# Side-chain substitutions in a nanobody against a Knr4/Smi1-like protein

The target was a Knr4/Smi1-like domain-containing protein from Gemmataceae.

Target sequence: MELREVLRGDKHQWDGNTPISPVDLADLVVWSPALLPTEYLDLLRLSNGGHASLAGYPSYARIWPARAVIEYNRVYEIQQCVPGFVGFGDDGGEVLIGFDTRHDSPYPIRAVPFTPMEWSSAIDVADDFHEFIGRMLQRG

Starting nanobody, numbered sequentially along the chain: EVQLVESGGGLVQAGGSLRLSCVASGIKFSLLAMAWYRQPPGNERDWVATIYIGKTKYADSVKGRFTVSRDNAKNTLYLQMNSLEPEDTATYYCWDSLNGIWGQGTLVTVSS

Here is the predicted structure of the unmutated complex.
């Protein structure tokens, strides 16, 4: 896998976690209001979230562990405020990063400020998760 | 690296108050959920409180007596404990849900 090969090398700024447990992976899939991208799930199987600096916008990003994805989407009422947005990370500040599931797969990646949390405030980040994670893994 | 260090524990009489602190390093608090747990002697860890941006949640056993707060500029999580009872005796831990990191704990002993 491209992810496994990149993570095996030492030329990335990714700061990751231990692999996701099977229970947490199952809970995430059951919780999700949309079918999650395969490469995102593959990342979690290698590293249950993590963070890195990036070139461009955002200049820093965190991908949440699966348990936090479930918790934060629910607690912050993300789907109610931004229907079709599935949050999976943040910029280290108060900007959410997530999948725009209003589109067919592969989903674009959008950034939505926590205040105001609404589609009209959304900013383009990447065309899909493959592009997004590639930026996080290549930033040095 | 991420580190969490609790402090402020001690011996206090029933009905008293105590304020715990948890100082974090290597982590930004912004959107992070931070939590307090406690482990009574000889028992498992119990959830006490969680703080999010703009929202807090408490275990029923402490609601109305404990207040969680944070100071993002100091990267510090607080637990204000009022109307303490002997059953609040425990080692108190702060916890970071994103990194799965526990602090070392601070002991609170409430005497009757």
């Amino acid at each position: 896998m491209e992810l496994r090969e990149v993570l095996r090398g030492d030329k990335h700024q990714w700061d990751g976690n231990t692999p996701i447990s099977p229970v947490d992976l199952a809970d995430l899939v059951v919780w999700s209001p949309a079918l999650l991208p395969t490469e995102y799930l593959d990342l979690l199987r290698l590293s249950n979230g993590g963070h890195a600096s990036l070139a461009g916008y955002p200049s820093y990003a965190r991908i949440w562990p699966a348990r936090a994805v479930i918790e934060y989407n629910r607690v912050y009422e993300i789907q109610q405020c931004v229907p079709g947005f599935v949050g999976f990370g943040d910029d280290g500040g108060e900007v959410l990063i997530g999948f725009d599931t209003r589109h067919d797969s592969p989903y674009p990646i959008r950034a939505v400020p926590f205040t105001p949390m609404e589609w009209s405030s959304a900013i383009d980040v990447a065309d899909d998760f493959h592009e997004f994670i590639g930026r996080m893994l290549q930033r040095g | 690296e991420v580190q969490l260090v609790e402090s402020g524990g001690g011996l206090v009489q029933a009905g008293g108050s105590l304020r715990l602190s948890c100082v974090a390093s290597g982590i930004k608090f912004s959107l992070l959920a931070m939590a307090w747990y406690r482990q009574p002697p000889g028992n498992e860890r119990d959830w006490v409180a969680t703080i999010y941006i703009g929202k807090t949640k408490y275990a029923d056993s402490v609601k109305g007596r404990f207040t969680v707060s944070r100071d993002n500029a100091k990267n510090t999580l607080y637990l204000q404990m009022n109307s303490l009872e002997p059953e609040d005796t425990a080692t108190y831990y702060c916890w970071d849900s994103l990194n799965g990191i526990w602090g070392q704990g601070t002991l609170v002993t409430v005497s009757s």

All structures, and all gains and losses in binding, were computational estimates rather than measurements.

## Round 1: Tyr52 to Thr

Binder Tyr52, in CDR2, hydrogen-bonded to target Glu71 and lay against Glu71, Val75 and Tyr76 on a helix. Put simply, Thr here was predicted to make the binder stick far less tightly. No reliable pose emerged, perhaps because the short side chain could not span the surface the ring had covered.

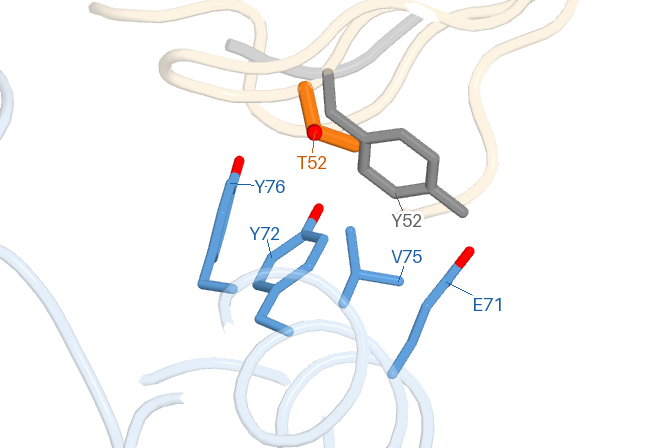
Binder Tyr52 (gray) to Thr (orange), with target Glu71, Tyr72, Val75 and Tyr76 in blue. These views use one predicted model apiece and draw its polar contacts as dashes; the text goes by what most predictions agree on, which may be fewer bonds.

## Round 2: Tyr52 to Asp

The same helix-facing tyrosine became Asp. Provided Asp was present, the binder's hold was expected to loosen greatly. The variant could not be placed with confidence. Besides removing the ring, the substitution probably brought a negative charge close to target Glu71.

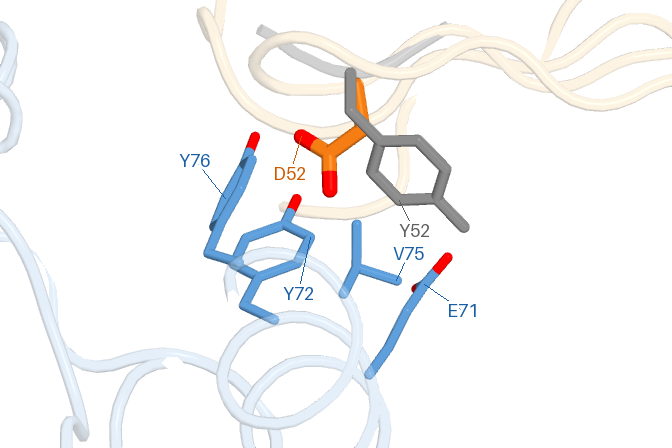
Tyr52 to Asp, laid onto the parent's pose beside target Glu71, Tyr72, Val75 and Tyr76.

## Round 3: Ala33 to Gly

Binder Ala33, in CDR1, touched target Tyr72 and hydrogen-bonded to it through the backbone. The predicted call on Gly was enhanced binding, and the variant became the parent sequence. The hydrogen bond survived without the packing contact, suggesting that the methyl group had crowded the target's ring.

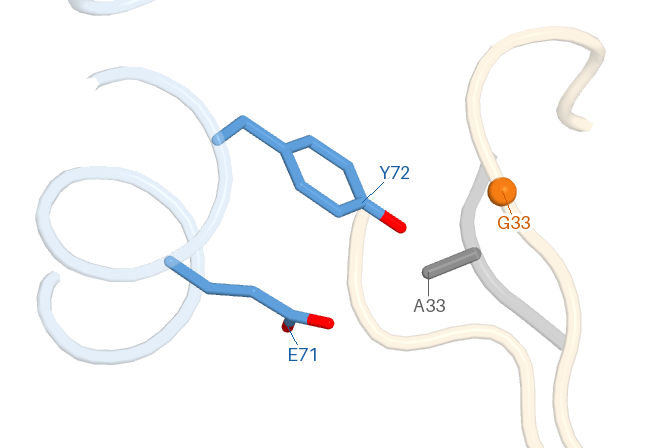
Ala33 to Gly, beside target Glu71 and Tyr72.

## Round 4: Ile53 to Asp

Binder Ile53, in CDR2, rested on target Tyr76, Glu94 and Phe114, its backbone hydrogen-bonded to Tyr76. The Asp variant was predicted to be far less able to bind. It had no dependable pose; a carboxylate would presumably be ill suited among aromatic rings and next to another acid.

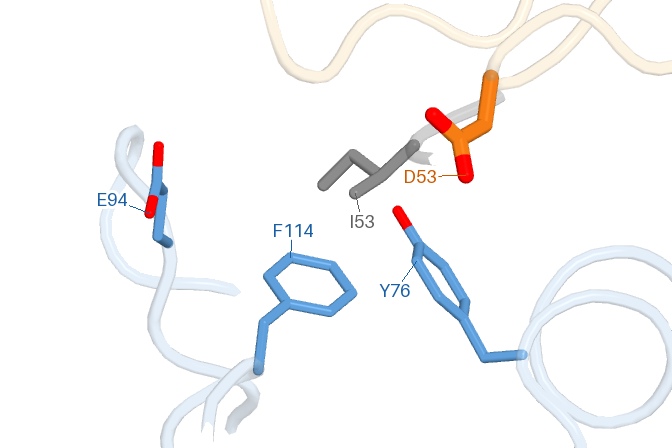
Ile53 to Asp, with target Tyr76, Glu94 and Phe114.

## Round 5: Tyr52 to Arg

In the parent sequence, Tyr52 now touched target Tyr72 as well as Glu71, Val75 and Tyr76. With Arg, the modelled association deteriorated sharply, and no convincing pose was found. Length and a charge complementary to Glu71 apparently could not replace the aromatic ring.

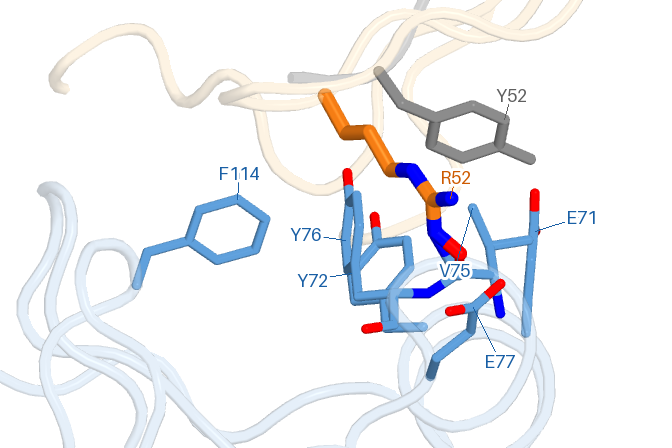
Tyr52 to Arg, among target Glu71, Tyr72, Val75, Tyr76, Glu77 and Phe114.

## Round 6: Phe29 to Trp

Binder Phe29, in CDR1, had no lasting contact with the target. In short, Trp was predicted to make the binder stick less tightly. The indole only grazed target Gly92. Binder Lys28 gained a backbone hydrogen bond to target Arg62, while binder Leu31 lost target Gly93. The larger ring may have disturbed the loop's own packing.

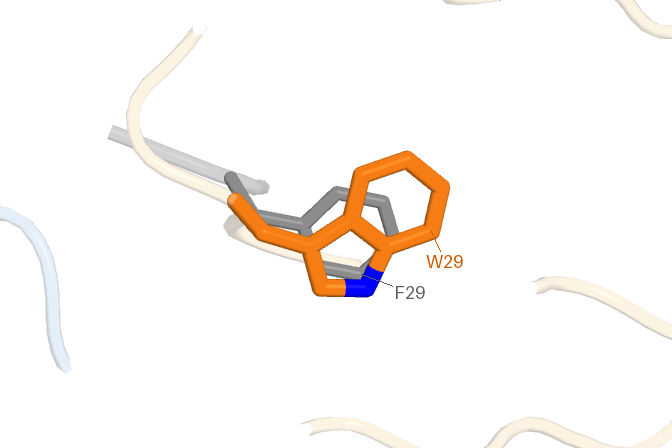
Phe29 to Trp, with no target residue near enough to be drawn.

## Round 7: Tyr52 to Asn

Asn replaced binder Tyr52, which covered the target helix and hydrogen-bonded to its Glu71. With this amide present, the hold was expected to loosen greatly. No trustworthy pose remained, suggesting that hydrogen-bonding capacity was insufficient without a broad packing surface.

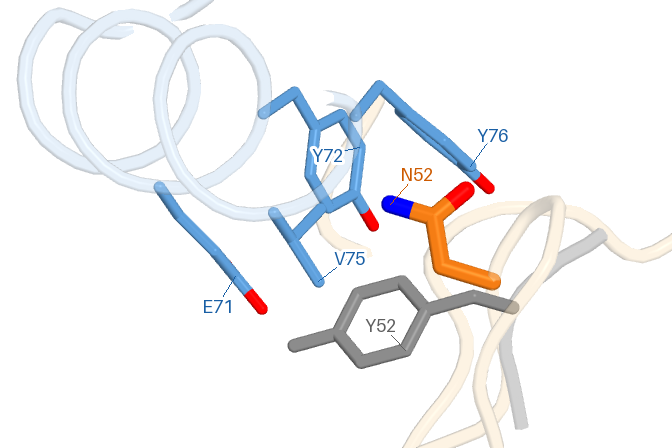
Tyr52 to Asn, laid onto the parent's pose beside target Glu71, Tyr72, Val75 and Tyr76.

## Round 8: Gly33 to Lys

Binder Gly33 met target Tyr72 through a backbone hydrogen bond alone. For Lys, the predicted call was reduced binding. Lys lay against target Glu71 and Tyr72 and formed a salt bridge with Glu71, but the backbone bond was lost. The ion pair probably did not repay the cost of fitting a side chain here.

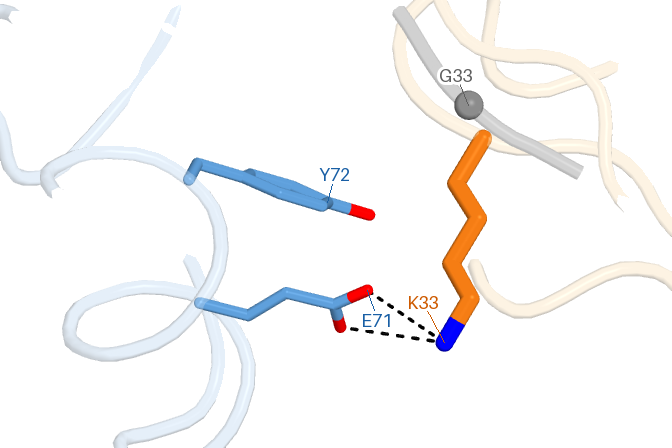
Gly33 to Lys, beside target Glu71 and Tyr72.

## Round 9: Ser97 to His

Binder Ser97, in CDR3, hydrogen-bonded to target Tyr72. The His variant was computed to be less able to bind. It gave up that bond, touched target Arg67 and Ala68, and hydrogen-bonded to Glu71 and the Ala68 backbone. The small hydroxyl's link to Tyr72 may have been worth more than these replacements.

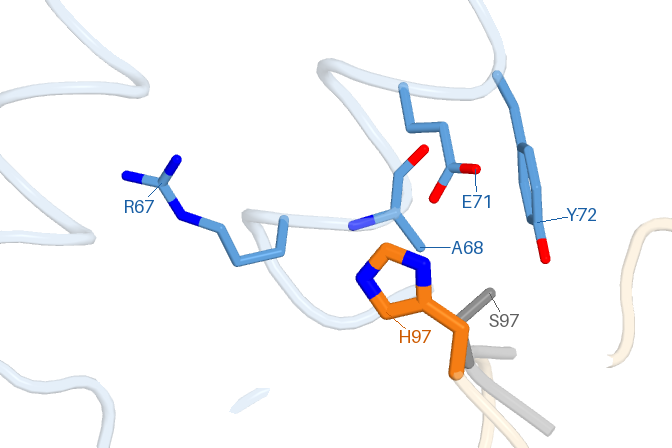
Ser97 to His, with target Arg67, Ala68, Glu71 and Tyr72.

## Round 10: Thr50 to Tyr

Binder Thr50, in CDR2, only brushed target Glu71. With Tyr, the modelled association deteriorated. The ring reached target Glu71, Tyr72, Val75 and Tyr76, but the pose shifted and binder Leu32 lost contact with target Trp64 and Tyr72. Extra bulk against the helix seemed to pry CDR1 out of position.

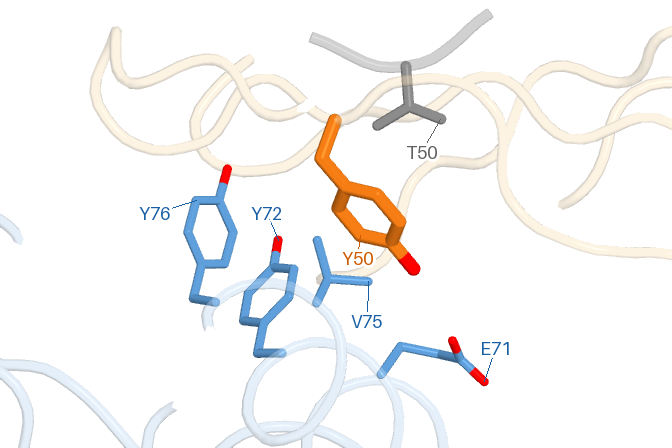
Thr50 to Tyr, facing target Glu71, Tyr72, Val75 and Tyr76.

## Round 11: Ile53 to Val

Binder Ile53, which touched target Tyr76, Glu94 and Phe114, was shortened by one carbon. Put simply, Val was predicted to make the binder stick less tightly. It kept the aromatic contacts and the backbone bond to Tyr76 but no longer reached Glu94, so the site appeared to need isoleucine's full length.

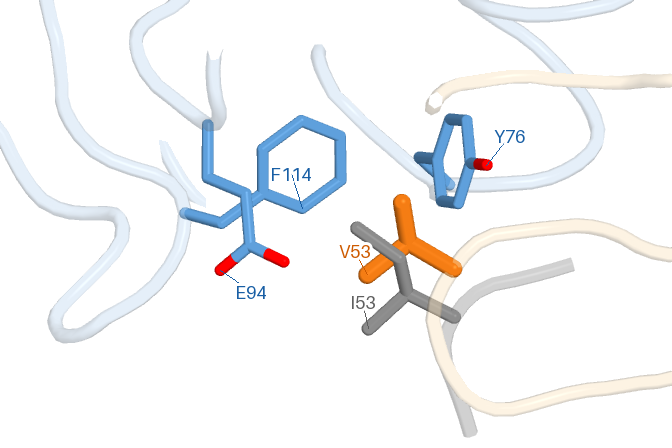
Ile53 to Val, with target Tyr76, Glu94 and Phe114.

## Round 12: Gly100 to Leu

Binder Gly100, in CDR3, made no consistent target contact. Provided Leu took its place, the hold was expected to tighten, and the substitution joined Gly33 in the parent sequence. Leu settled against target Asn17 and Pro65, probably extending the interface by burying previously unused loop surface.

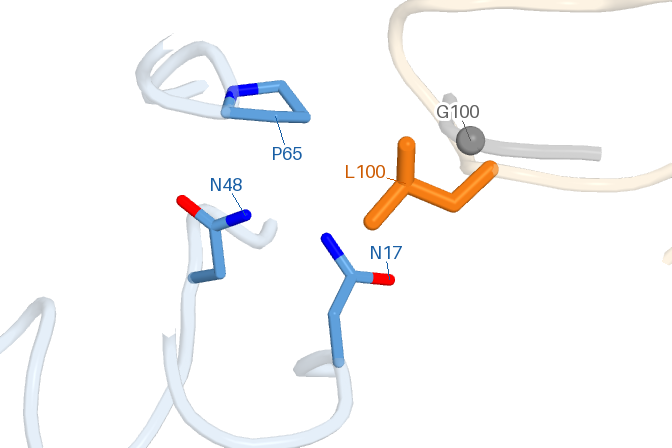
Gly100 to Leu, near target Asn17, Asn48 and Pro65.

## Round 13: Leu32 to Asn

Binder Leu32, in CDR1, touched target Trp64, Tyr72, Asp90 and Phe114, with a backbone hydrogen bond to Tyr76. The predicted call on Asn was enhanced binding, and it was carried into the parent sequence.

Asn traded those contacts for a hydrogen bond to target Arg62. Binder Ser30 gained hydrogen bonds to target Arg62 and the Gly93 backbone, and the backbone of binder Leu31 took over the bond to Tyr76. This polar network apparently outweighed the losses, which included the bonds from binder Tyr52 to target Glu71 and from binder Lys55 to the target's Val75 backbone.

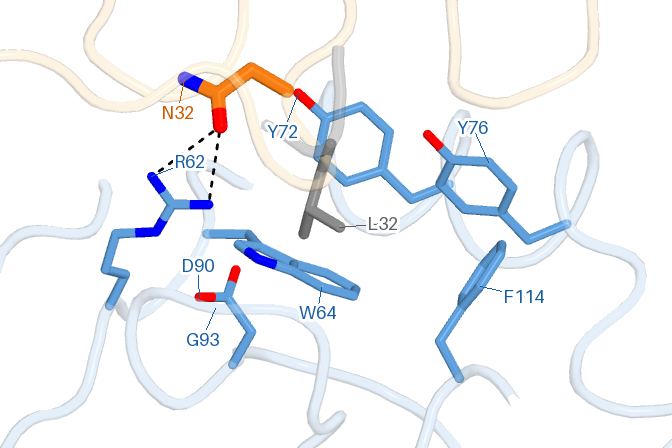
Leu32 to Asn, among target Arg62, Trp64, Tyr72, Tyr76, Asp90, Gly93 and Phe114.

## Round 14: Asn32 to Phe

Phe replaced binder Asn32, the new partner of target Arg62. This variant was predicted to be less able to bind. The ring contacted target Trp64, Tyr72, Tyr76, Asp90 and Leu96, but the hydrogen bonds from binder Ser30 and Leu31 disappeared. Like Leu, Phe seemed to obtain its packing at the expense of a more valuable polar network.

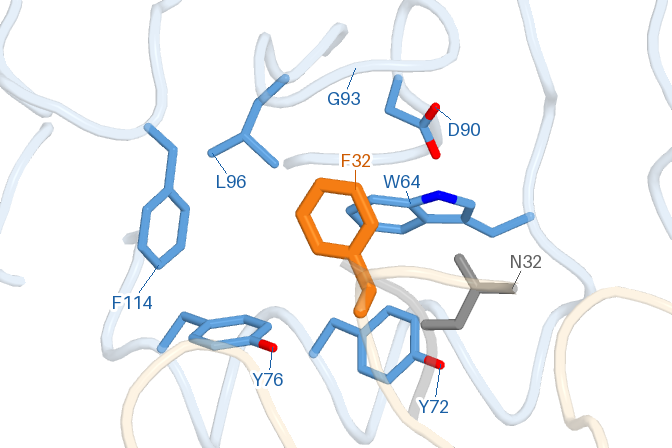
Asn32 to Phe, with nearby target residues including Trp64, Tyr72, Tyr76, Asp90 and Leu96.

## Round 15: Leu100 to Glu

Binder Leu100 lay against target Asn17 and Pro65. With Glu, the computed association weakened. Only the Pro65 contact remained, and hydrogen bonds from binder Asn32 to target Arg62 and from binder Asn99 to target His51 were lost, although CDR2 regained bonds to the helix. A charged group was probably costlier to bury here than a hydrocarbon.

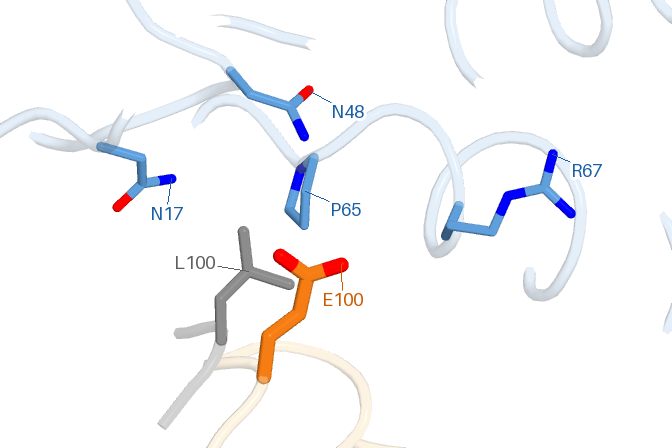
Leu100 to Glu, near target Asn17, Asn48, Pro65 and Arg67.

## Round 16: Tyr52 to Ala

Binder Tyr52 now rested on target Tyr72, Val75 and Tyr76 without bonding to Glu71. In plain terms, Ala was predicted to make the binder stick far less tightly. No credible pose was obtained. Since the parent already lacked the Glu71 bond, ring packing was probably tyrosine's main contribution.

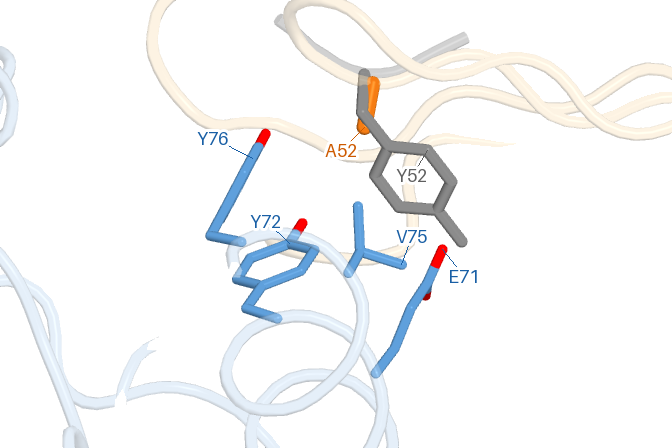
Tyr52 to Ala, facing target Glu71, Tyr72, Val75 and Tyr76.

## Round 17: Gly33 to Asn

Binder Gly33 still offered only its backbone hydrogen bond to target Tyr72. Once Asn was present, the hold was expected to loosen greatly. Asn kept the bond and touched Tyr72, but binder Tyr52 lost contact with that ring, and the backbone of binder Leu31 switched from target Tyr76 to Tyr72. Crowding was again plausible, though the contacts did not explain so large a loss.

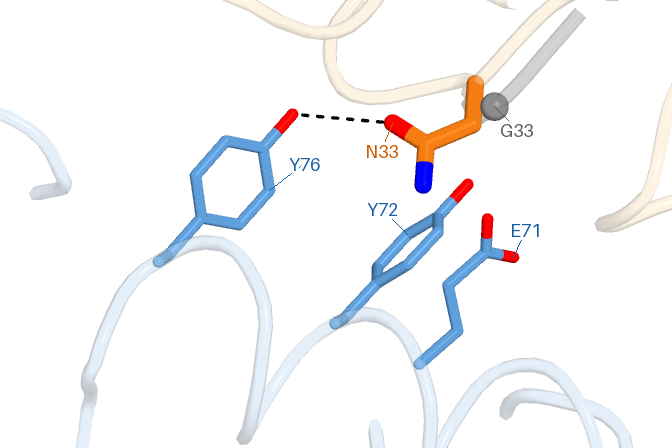
Gly33 to Asn, beside target Glu71, Tyr72 and Tyr76.

## Round 18: Leu31 to Pro

Binder Leu31 touched target Tyr76, Asp90, Glu94 and Phe114, its backbone bonded to Tyr76. For Pro, the predicted call was reduced binding. Pro merely skimmed target Gly92, the pose moved, and binder Ser30 and Asn32 lost their hydrogen bonds to the target. Proline's constrained backbone probably reshaped CDR1, compounding the loss of leucine's packing.

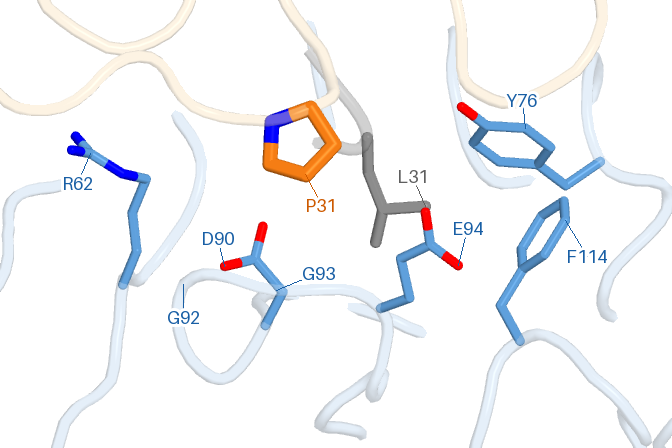
Leu31 to Pro, among target Arg62, Tyr76, Asp90, Gly92, Gly93, Glu94 and Phe114.

## The final design and the target's preferences

The best design combined Ala33 to Gly, Gly100 to Leu and Leu32 to Asn. It was predicted to bind far better than the starting nanobody, with a confidently modelled interface.

Final sequence: EVQLVESGGGLVQAGGSLRLSCVASGIKFSLNGMAWYRQPPGNERDWVATIYIGKTKYADSVKGRFTVSRDNAKNTLYLQMNSLEPEDTATYYCWDSLNLIWGQGTLVTVSS

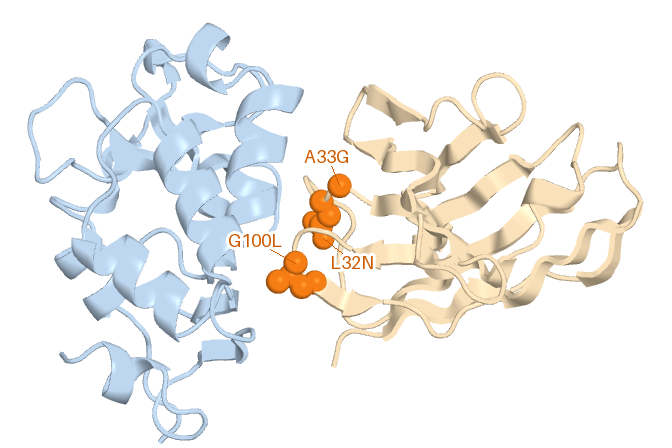
The final complex, with the target pale blue, the binder pale orange and the side chains that differ from the start as orange spheres.

The predictions favored a close fit around target Tyr72, Val75 and Tyr76. On the binder, that meant the aromatic Tyr at 52, the full hydrophobic reach of Ile at 53, no side chain at 33 and the small hydroxyl of Ser at 97. In CDR1, they favored Leu31 for packing, with polar Ser30 and Asn32 engaging target Arg62. In CDR3, nonpolar Leu100 covered target Asn17 and Pro65; binder Leu98 lay against target Arg62, Trp64 and Tyr72 but was never varied.

The predictions most strongly disfavored nonaromatic residues at binder position 52, Asp at 53 and Asn at 33. They also went against added bulk at 29, 33, 50 and 97, Pro at 31, large hydrophobic residues at 32 and an acid at 100. Additional contacts tended not to improve predicted binding when they displaced existing hydrogen bonds or shifted the pose.